# Shaping a nanobody against an ArnR1-like winged helix protein

The target is an ArnR1-like winged helix-turn-helix domain-containing protein from unclassified Theionarchaea, or possibly one domain of it. The site spans a surface of strands and the neighbouring helices and loops.

Target sequence: MVTEDDFFQVLGAKDTMKILEYLNQHGGGFYTDLTEVTNTFTVNMRLRELLLFNLIQDHELENGEKWYSLTEKGQQIVELMKDLVKLVGRCSNG

Starting nanobody: EVQLVESGGGVVQPGGSLRLSCVASRIDISYNVMAWYRQTPGNQRDWLATILSGSYTNYADSVKGRFTVSRDNAKNTVYLQMNSLRPEDTALYYCRDPTNSYWGQGTLVTVSS

Predicted structure:
């Protein structure tokens, strides 16, 4: 069972939202696409955590490559996070 | 040269249906990830649907339940079946091969009375 602290720590990391936003904007992506968003070390850690939380899923393709995509829960989390950012975004500070 | 050619766009009334096709040439897309996007003037291209080599499909929330992506490997073609169309679905629709970052030229869908 994942704790609330573990969940917020993962969601609060800057590279977490970069990865989730990429997957949301493109409907998924390859591992190499994600390493362009951040770096190999970070991608390896985040993919493990996001898979554990069931926010993303992987699909093994015929050539052995994996395609990562948001789960339904992951899509909901991204939308909620976008709403939170809107509330506290730079344009809303006025 | 590799080409993705979309077709099937047109003018339709709200609540109507259209089926878009994306035919690939000079590349075998049978095992590729393929995706559909759309774009309205002044906006970025929005992802709509993805289909993997197997039966897995994934959809953006805005079209889930109304749009269905499918493929016919014998025809090297990917389809987008669009049902219950709304005026906000009016856009230029593109297919994409994410592996190679190829885009088609798009097919226009207009939903109006």
């Amino acid at each position: 069972m994942v704790t609330e602290d573990d969940f917020f720590q993962v969601l609060g990391a800057k590279d977490t939202m970069k990865i989730l936003e990429y997957l949301n904007q493109h409907g998924g992506g390859f591992y190499t696409d994600l390493t362009e968003v951040t770096n190999t070390f970070t991608v390896n850690m985040r993919l493990r955590e996001l898979l554990l939380f069931n926010l993303i899923q992987d699909h093994e393709l015929e050539n052995g490559e994996k395609w990562y995509s948001l789960t339904e829960k992951g899509q909901q989390i991204v939308e909620l996070m976008k709403d939170l950012v809107k509330l506290v975004g730079r344009c809303s500070n006025g | 040269e590799v080409q993705l050619v979309e077709s099937g766009g047109g003018v339709v009334q709200p609540g109507g249906s259209l089926r878009l096709s994306c035919v690939a040439s000079r590349i075998d897309i049978s095992y590729n990830v393929m995706a559909w996007y759309r774009q309205t003037p002044g906006n970025q291209r929005d992802w709509l649907a993805t289909i993997l080599s197997g039966s897995y499909t994934n959809y953006a929330d805005s079209v889930k339940g109304r749009f269905t992506v499918s493929r016919d490997n014998a025809k090297n073609t990917v389809y987008l079946q669009m049902n219950s169309l709304r005026p906000e679905d009016t856009a230029l629709y593109y297919c994409r091969d994410p592996t190679n970052s190829y885009w088609g030229q798009g097919t226009l869908v207009t939903v109006s009375s």

None of these binders has been made or tested, so every structure and outcome is a prediction. Numbering is sequential along each chain and follows no antibody scheme.

At the start, binder V33, T50, L52 and P98 surround target W67. Binder Y56 lies against target H59 and hydrogen-bonds to target Q57 and S69, while framework residues Y37 and W47 meet target H26. Each trial alters the working design, the best so far, and its substitutions are kept only if the result is better.

## The loops facing the target's strands

Is the binder predicted to bind better with N58→W and P98→V? No, far worse. N58 in CDR2 only grazes target G27 and S69, while P98 in CDR3 rests on target W67. The variant has no reliable placement, so the harm cannot be traced to either substitution.

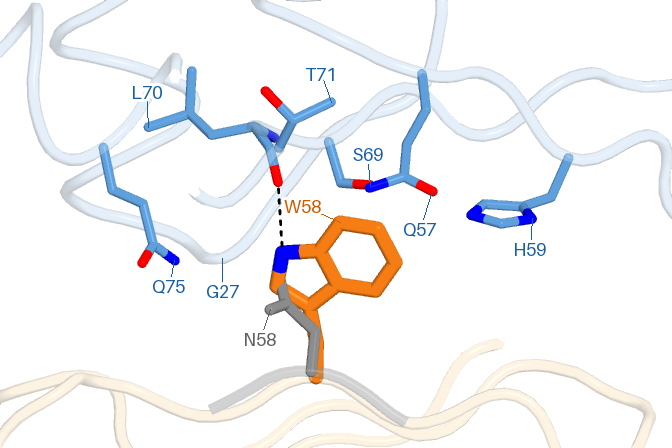
N58→W near target G27, Q57 and S69, with the old side chain gray, the new one orange and target residues blue. Throughout, dashed lines are the polar contacts of just the one model drawn; only those that persist from model to model count as bonds in the text.

Is the L52→G and Y56→V variant better, worse or tied? Far worse in predicted binding, with no dependable pose. Both original CDR2 residues cover target H59, and L52 also reaches target W67. Glycine has no side chain and valine lacks tyrosine's ring and hydroxyl, so packing and hydrogen bonding probably both suffer.

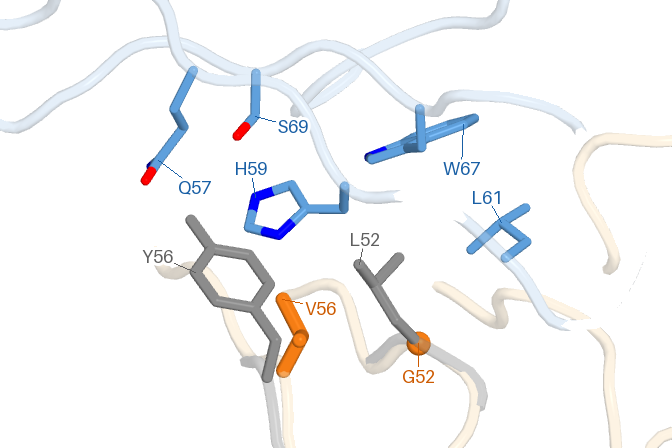
L52→G and Y56→V laid onto the earlier pose, beside target Q57, H59 and W67.

Could D28→T weaken the interaction? Unlikely; predicted binding stays similar, and D28 is retained. Neither side chain at this CDR1 position holds a steady contact with the target, which may explain the indifference.

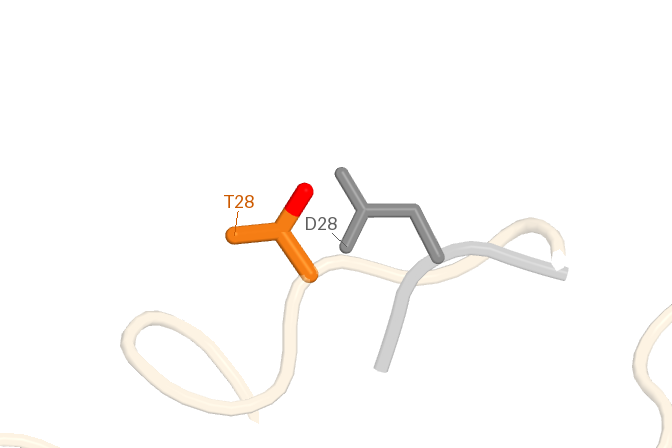
D28→T, with no target residue near enough to draw.

## Around target W67

Does P98→Q improve predicted binding? Yes, and Q98 enters the working design. Glutamine keeps proline's packing against target W67 and adds a hydrogen bond to the backbone of target H26, while binder V33 gains contact with target F30. The long side chain with an amide tip seems suited to both packing and bonding here.

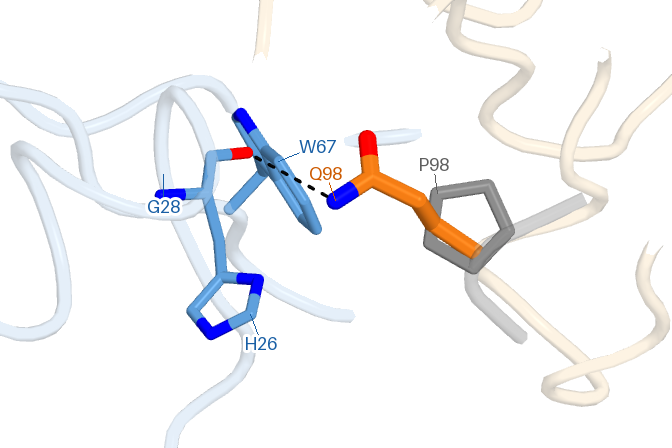
P98→Q beside target H26, G28 and W67.

How does V33→L rate: better, worse or a tie? Far worse, by prediction. This CDR1 residue still meets target W67 but trades target F30 for L61. Binder L52 also loses target W67, and Y56 loses its bond to target Q57, suggesting that the longer side chain displaces its neighbours.

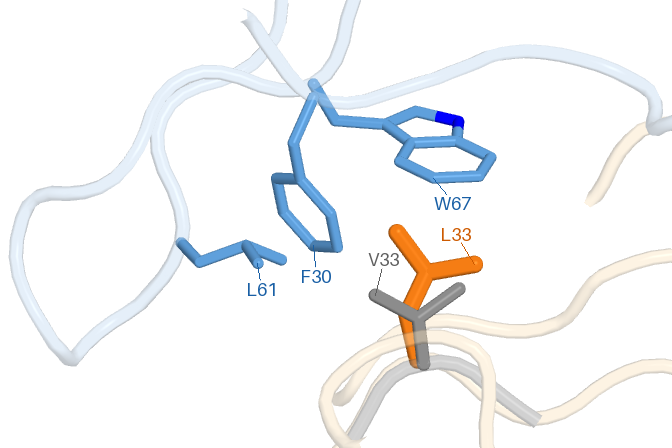
V33→L among target F30, L61 and W67.

Might L52→Y, N58→R and Q98→N weaken binding? Yes, a large loss is predicted, and no convincing complex emerges. Tyrosine may crowd the place where L52 meets target H59, L61 and W67, and the shorter asparagine may miss the backbone of target H26. Arginine adds charge at a lightly touching position. Their effects cannot be separated.

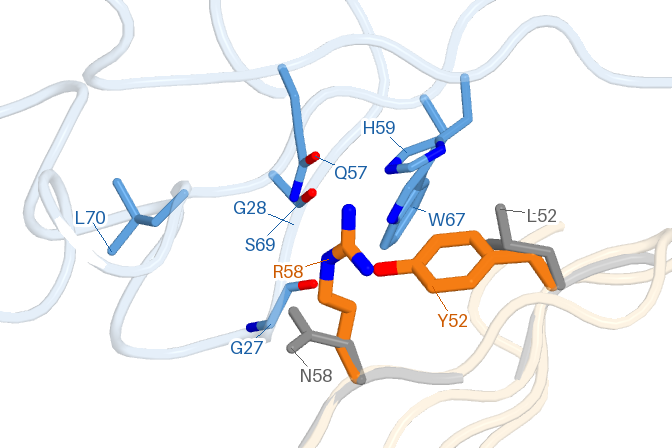
L52→Y and N58→R laid onto the earlier pose, near target H59, W67 and S69.

Is stronger binding expected from S53→V, Y56→L and T99→S? No, much weaker. Leucine still lies against target H59 but cannot make tyrosine's hydrogen bond to target Q57. Position 53 loses its faint contact with target L61 and E62, and position 99 still just brushes target F30. The missing bond is one possible cause.

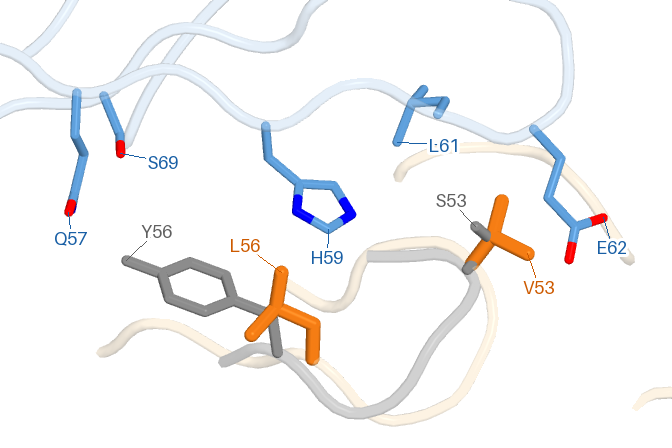
Y56→L and S53→V near target Q57, H59, L61 and E62.

Do L52→R and Q98→N come out ahead, behind or level? Far behind in predicted binding, without a trustworthy pose. Arginine brings charge where leucine packs against target L61 and W67, though shortening Q98 could also be responsible.

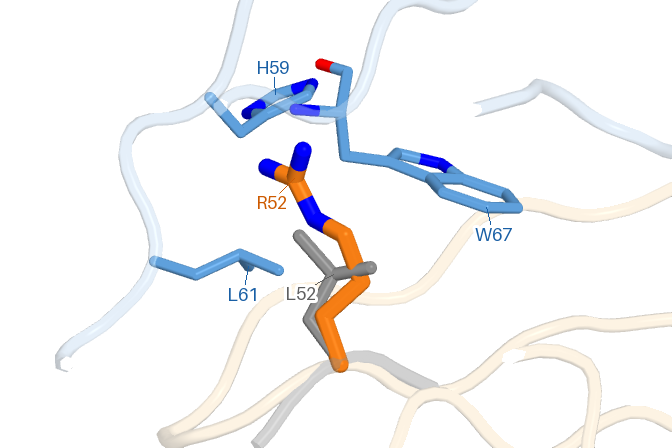
L52→R laid onto the earlier pose, by target H59, L61 and W67.

## CDR2 and target H59

Could S53→T and G54→D loosen the complex? Unlikely; they are predicted to strengthen it, and both are kept. Position 53 remains marginal, but where glycine had no steady contact, D54 hydrogen-bonds to target H59 and packs against it and target L61. That plausibly helps, although D54 is not tried alone.

Elsewhere, binder Y37 moves its bond from target H26 to the backbone of Q25. Binder D61 gains a backbone hydrogen bond with target Q75 but nears the like-charged target E72. Binder Y31 and Q98 lose their packing against target E62 and W67, respectively.

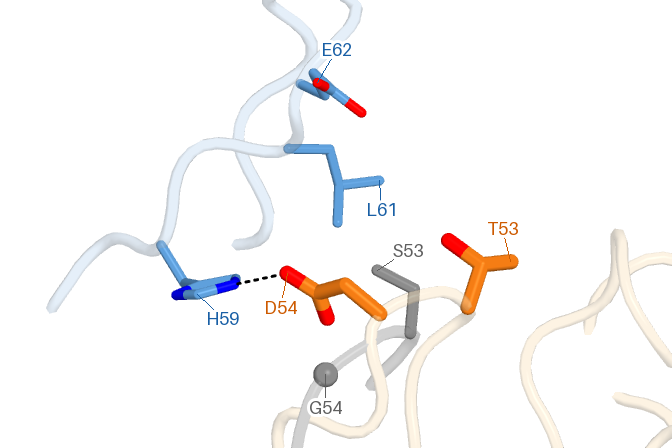
G54→D and S53→T beside target H59, L61 and E62.

Do Y56→T, N58→Q and T99→N raise predicted affinity? No, it stays about the same, so none is kept. Position 58 switches its hydrogen bond from the backbone of target G27 to target S69, and N99 gains packing against target F30. The small T56, however, only skims target H59. Gains and losses may cancel.

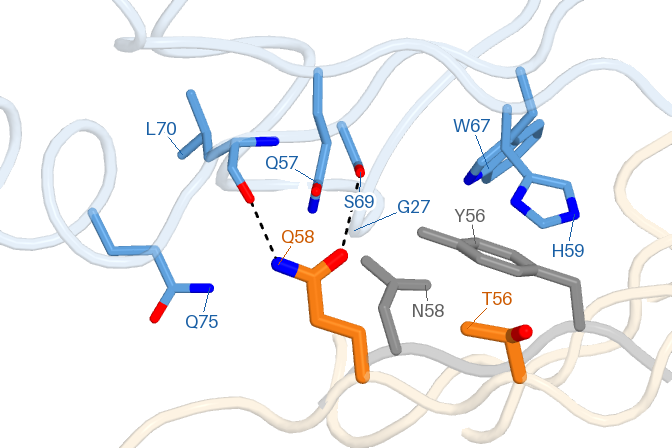
N58→Q and Y56→T near target G27, H59 and S69.

Is Y56→R a gain, a loss or a tie? A large predicted loss. Arginine replaces tyrosine's packing against target H59 with a hydrogen bond, while binder D54 loses its own bond to that histidine and its contact with target L61. The new bond seems a poor exchange.

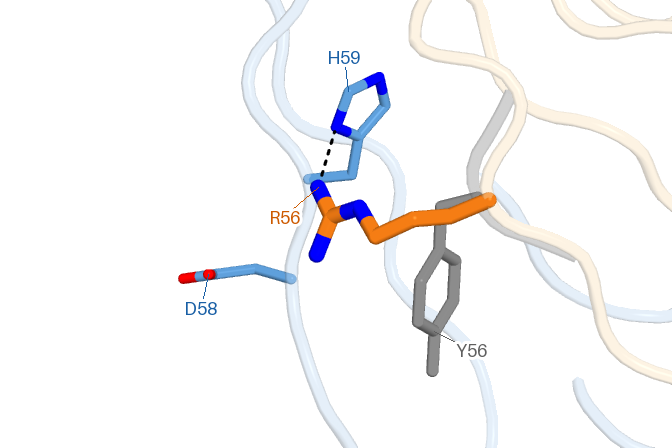
Y56→R near target D58 and H59, with the old binder laid onto the new pose.

Might V33→A, L52→I and Y59→N weaken the interaction? Yes, severely in the prediction, which finds no settled pose. V33 and L52 both press on target W67, so shrinking one and rebranching the other may spoil the fit. Binder Y59, which has a backbone hydrogen bond with target Q75, may matter too.

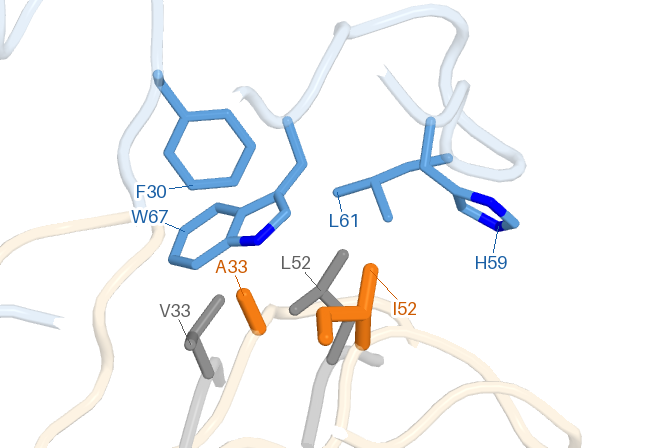
L52→I and V33→A by target F30, L61 and W67.

Does the modelled binder hold better with Y56→H? No, worse. Histidine still packs against target H59, but binder D54 loses target L61 and binder Y59 loses its bond with target Q75. The smaller ring may support the surrounding contacts less well.

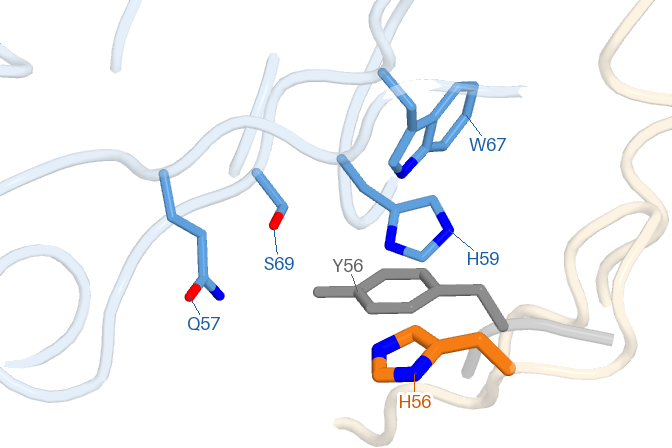
Y56→H beside target Q57, H59 and S69.

Where do I29→V, N32→Y and Y56→T leave predicted binding: better, worse or unchanged? Worse. Neither CDR1 position steadily touches the target before or after. Threonine gives up most of the contact with target H59, and binder T50 leaves target W67. Since Y56→T also appears in a tied variant, its companions probably influence the result.

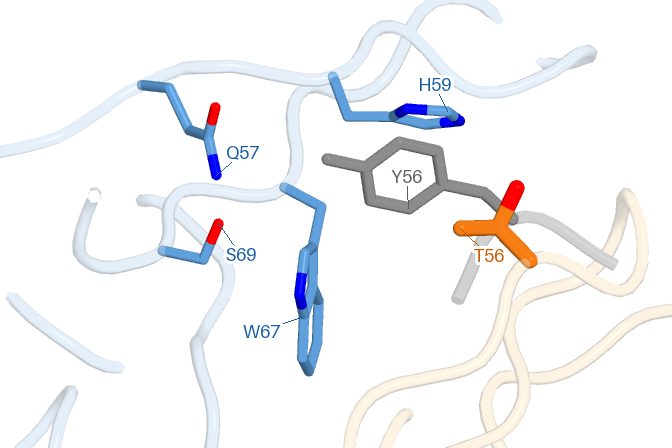
Y56→T near target Q57, H59 and W67.

## The tryptophan patch and its rim

Could L52→F weaken binding? Yes, it is predicted to weaken it greatly. Phenylalanine keeps target L61 and W67 and adds H59, yet binder T50 loses target W67 and D54 loses target L61. The larger ring appears to gain contact at its neighbours' expense.

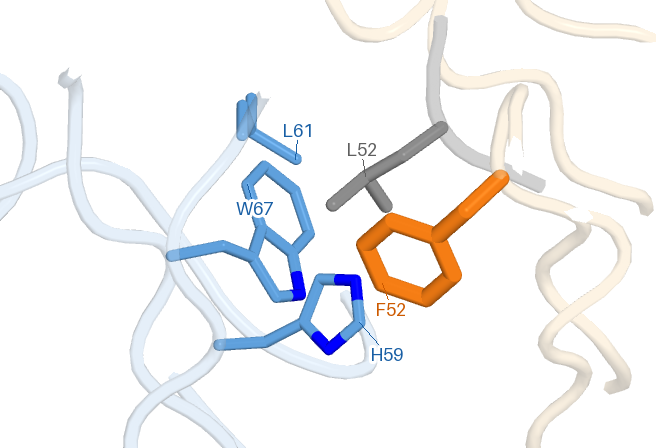
L52→F among target H59, L61 and W67.

Are T50→Y, L52→A and R96→Q expected to improve binding? No, they make it far worse and leave the binder's placement uncertain. T50 and L52 both lean on target W67, so enlarging one and trimming the other may disrupt that surface. Binder R96 only grazes target H26, but its role is not isolated.

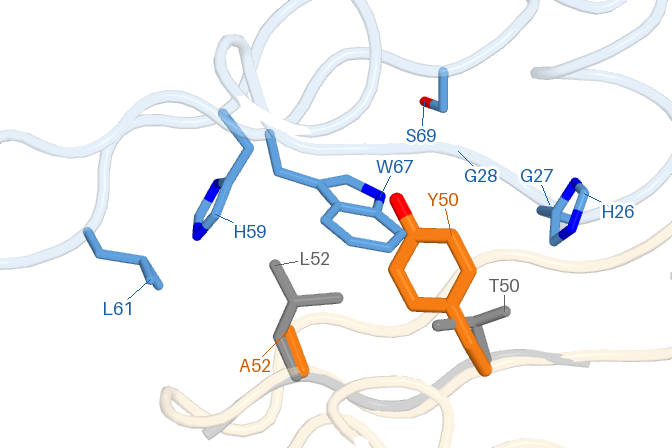
T50→Y and L52→A laid onto the earlier pose, near target G27, L61 and W67.

Is the N58→Q, T99→N and S101→K variant better, worse or tied? Better in predicted binding, and all three join the working design. Position 58 exchanges its bond to the backbone of target G27 for bonds to target S69 and the backbone of L70. Two previously unengaged CDR3 positions now reach the target: N99 packs against its F30, and K101 forms a salt bridge with its D33. The earlier tie shares Q58 and N99, so adding lysine, retaining Y56, or both could explain the difference.

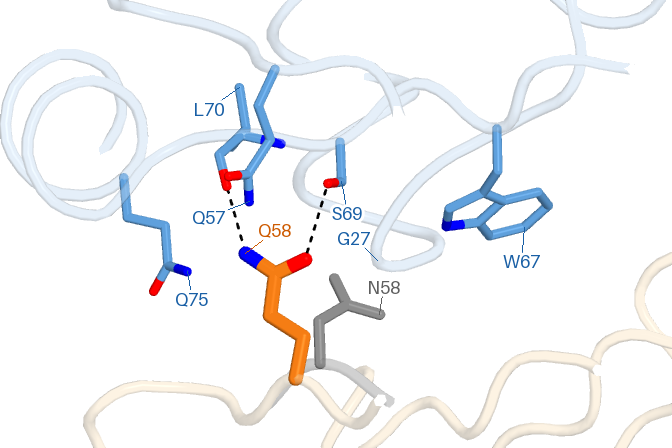
N58→Q beside target G27, S69 and L70.

Might V33→I, T50→Y and Y59→F weaken the complex? Yes, the predicted loss is large. Beyond target W67, I33 now reaches target F30 and L61, and Y50 reaches target G27 and hydrogen-bonds to target S69. Binder position 59 still only brushes target Q75. These contacts do not explain the decline.

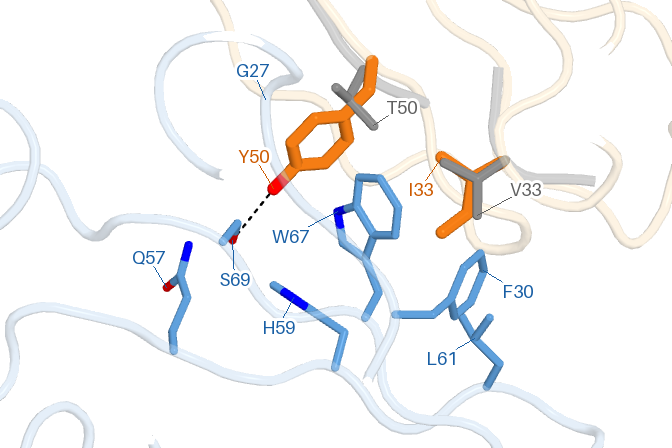
T50→Y and V33→I near target F30, L61, W67 and S69.

## The whole interface

The best design carries S53→T, G54→D, N58→Q, P98→Q, T99→N and S101→K. It is predicted to bind far better than the start, with a confidently modelled interface.

Its sequence: EVQLVESGGGVVQPGGSLRLSCVASRIDISYNVMAWYRQTPGNQRDWLATILTDSYTQYADSVKGRFTVSRDNAKNTVYLQMNSLRPEDTALYYCRDQNNKYWGQGTLVTVSS

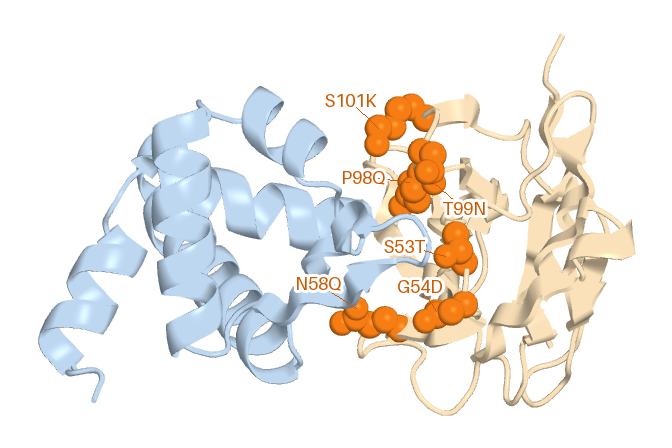
The final complex, with the target pale blue, the binder pale orange and changed side chains as orange spheres.

The predictions favor modest side chains around target W67: binder V33, T50 and L52, joined by a glutamine at 98 that also bonds to the backbone of target H26. Framework aromatics Y37 and W47 cover that same histidine. Target H59 appears best served by tyrosine packing at 56 and a hydrogen-bonding aspartate at 54.

At the rim, they favor a long amide at 58 for target S69 and L70, asparagine at 99 against target F30, and a positive charge at 101 facing target D33. These choices, like D54, are supported only in combination.

They argue against enlarging V33 or L52 and against replacing Y56 with arginine or histidine. Every variant that alters L52, puts tyrosine at 50 or shortens Q98 fares far worse, though most carry other substitutions too. Overall, the predictions favor preserving the fit around the tryptophan and adding polar contacts around it.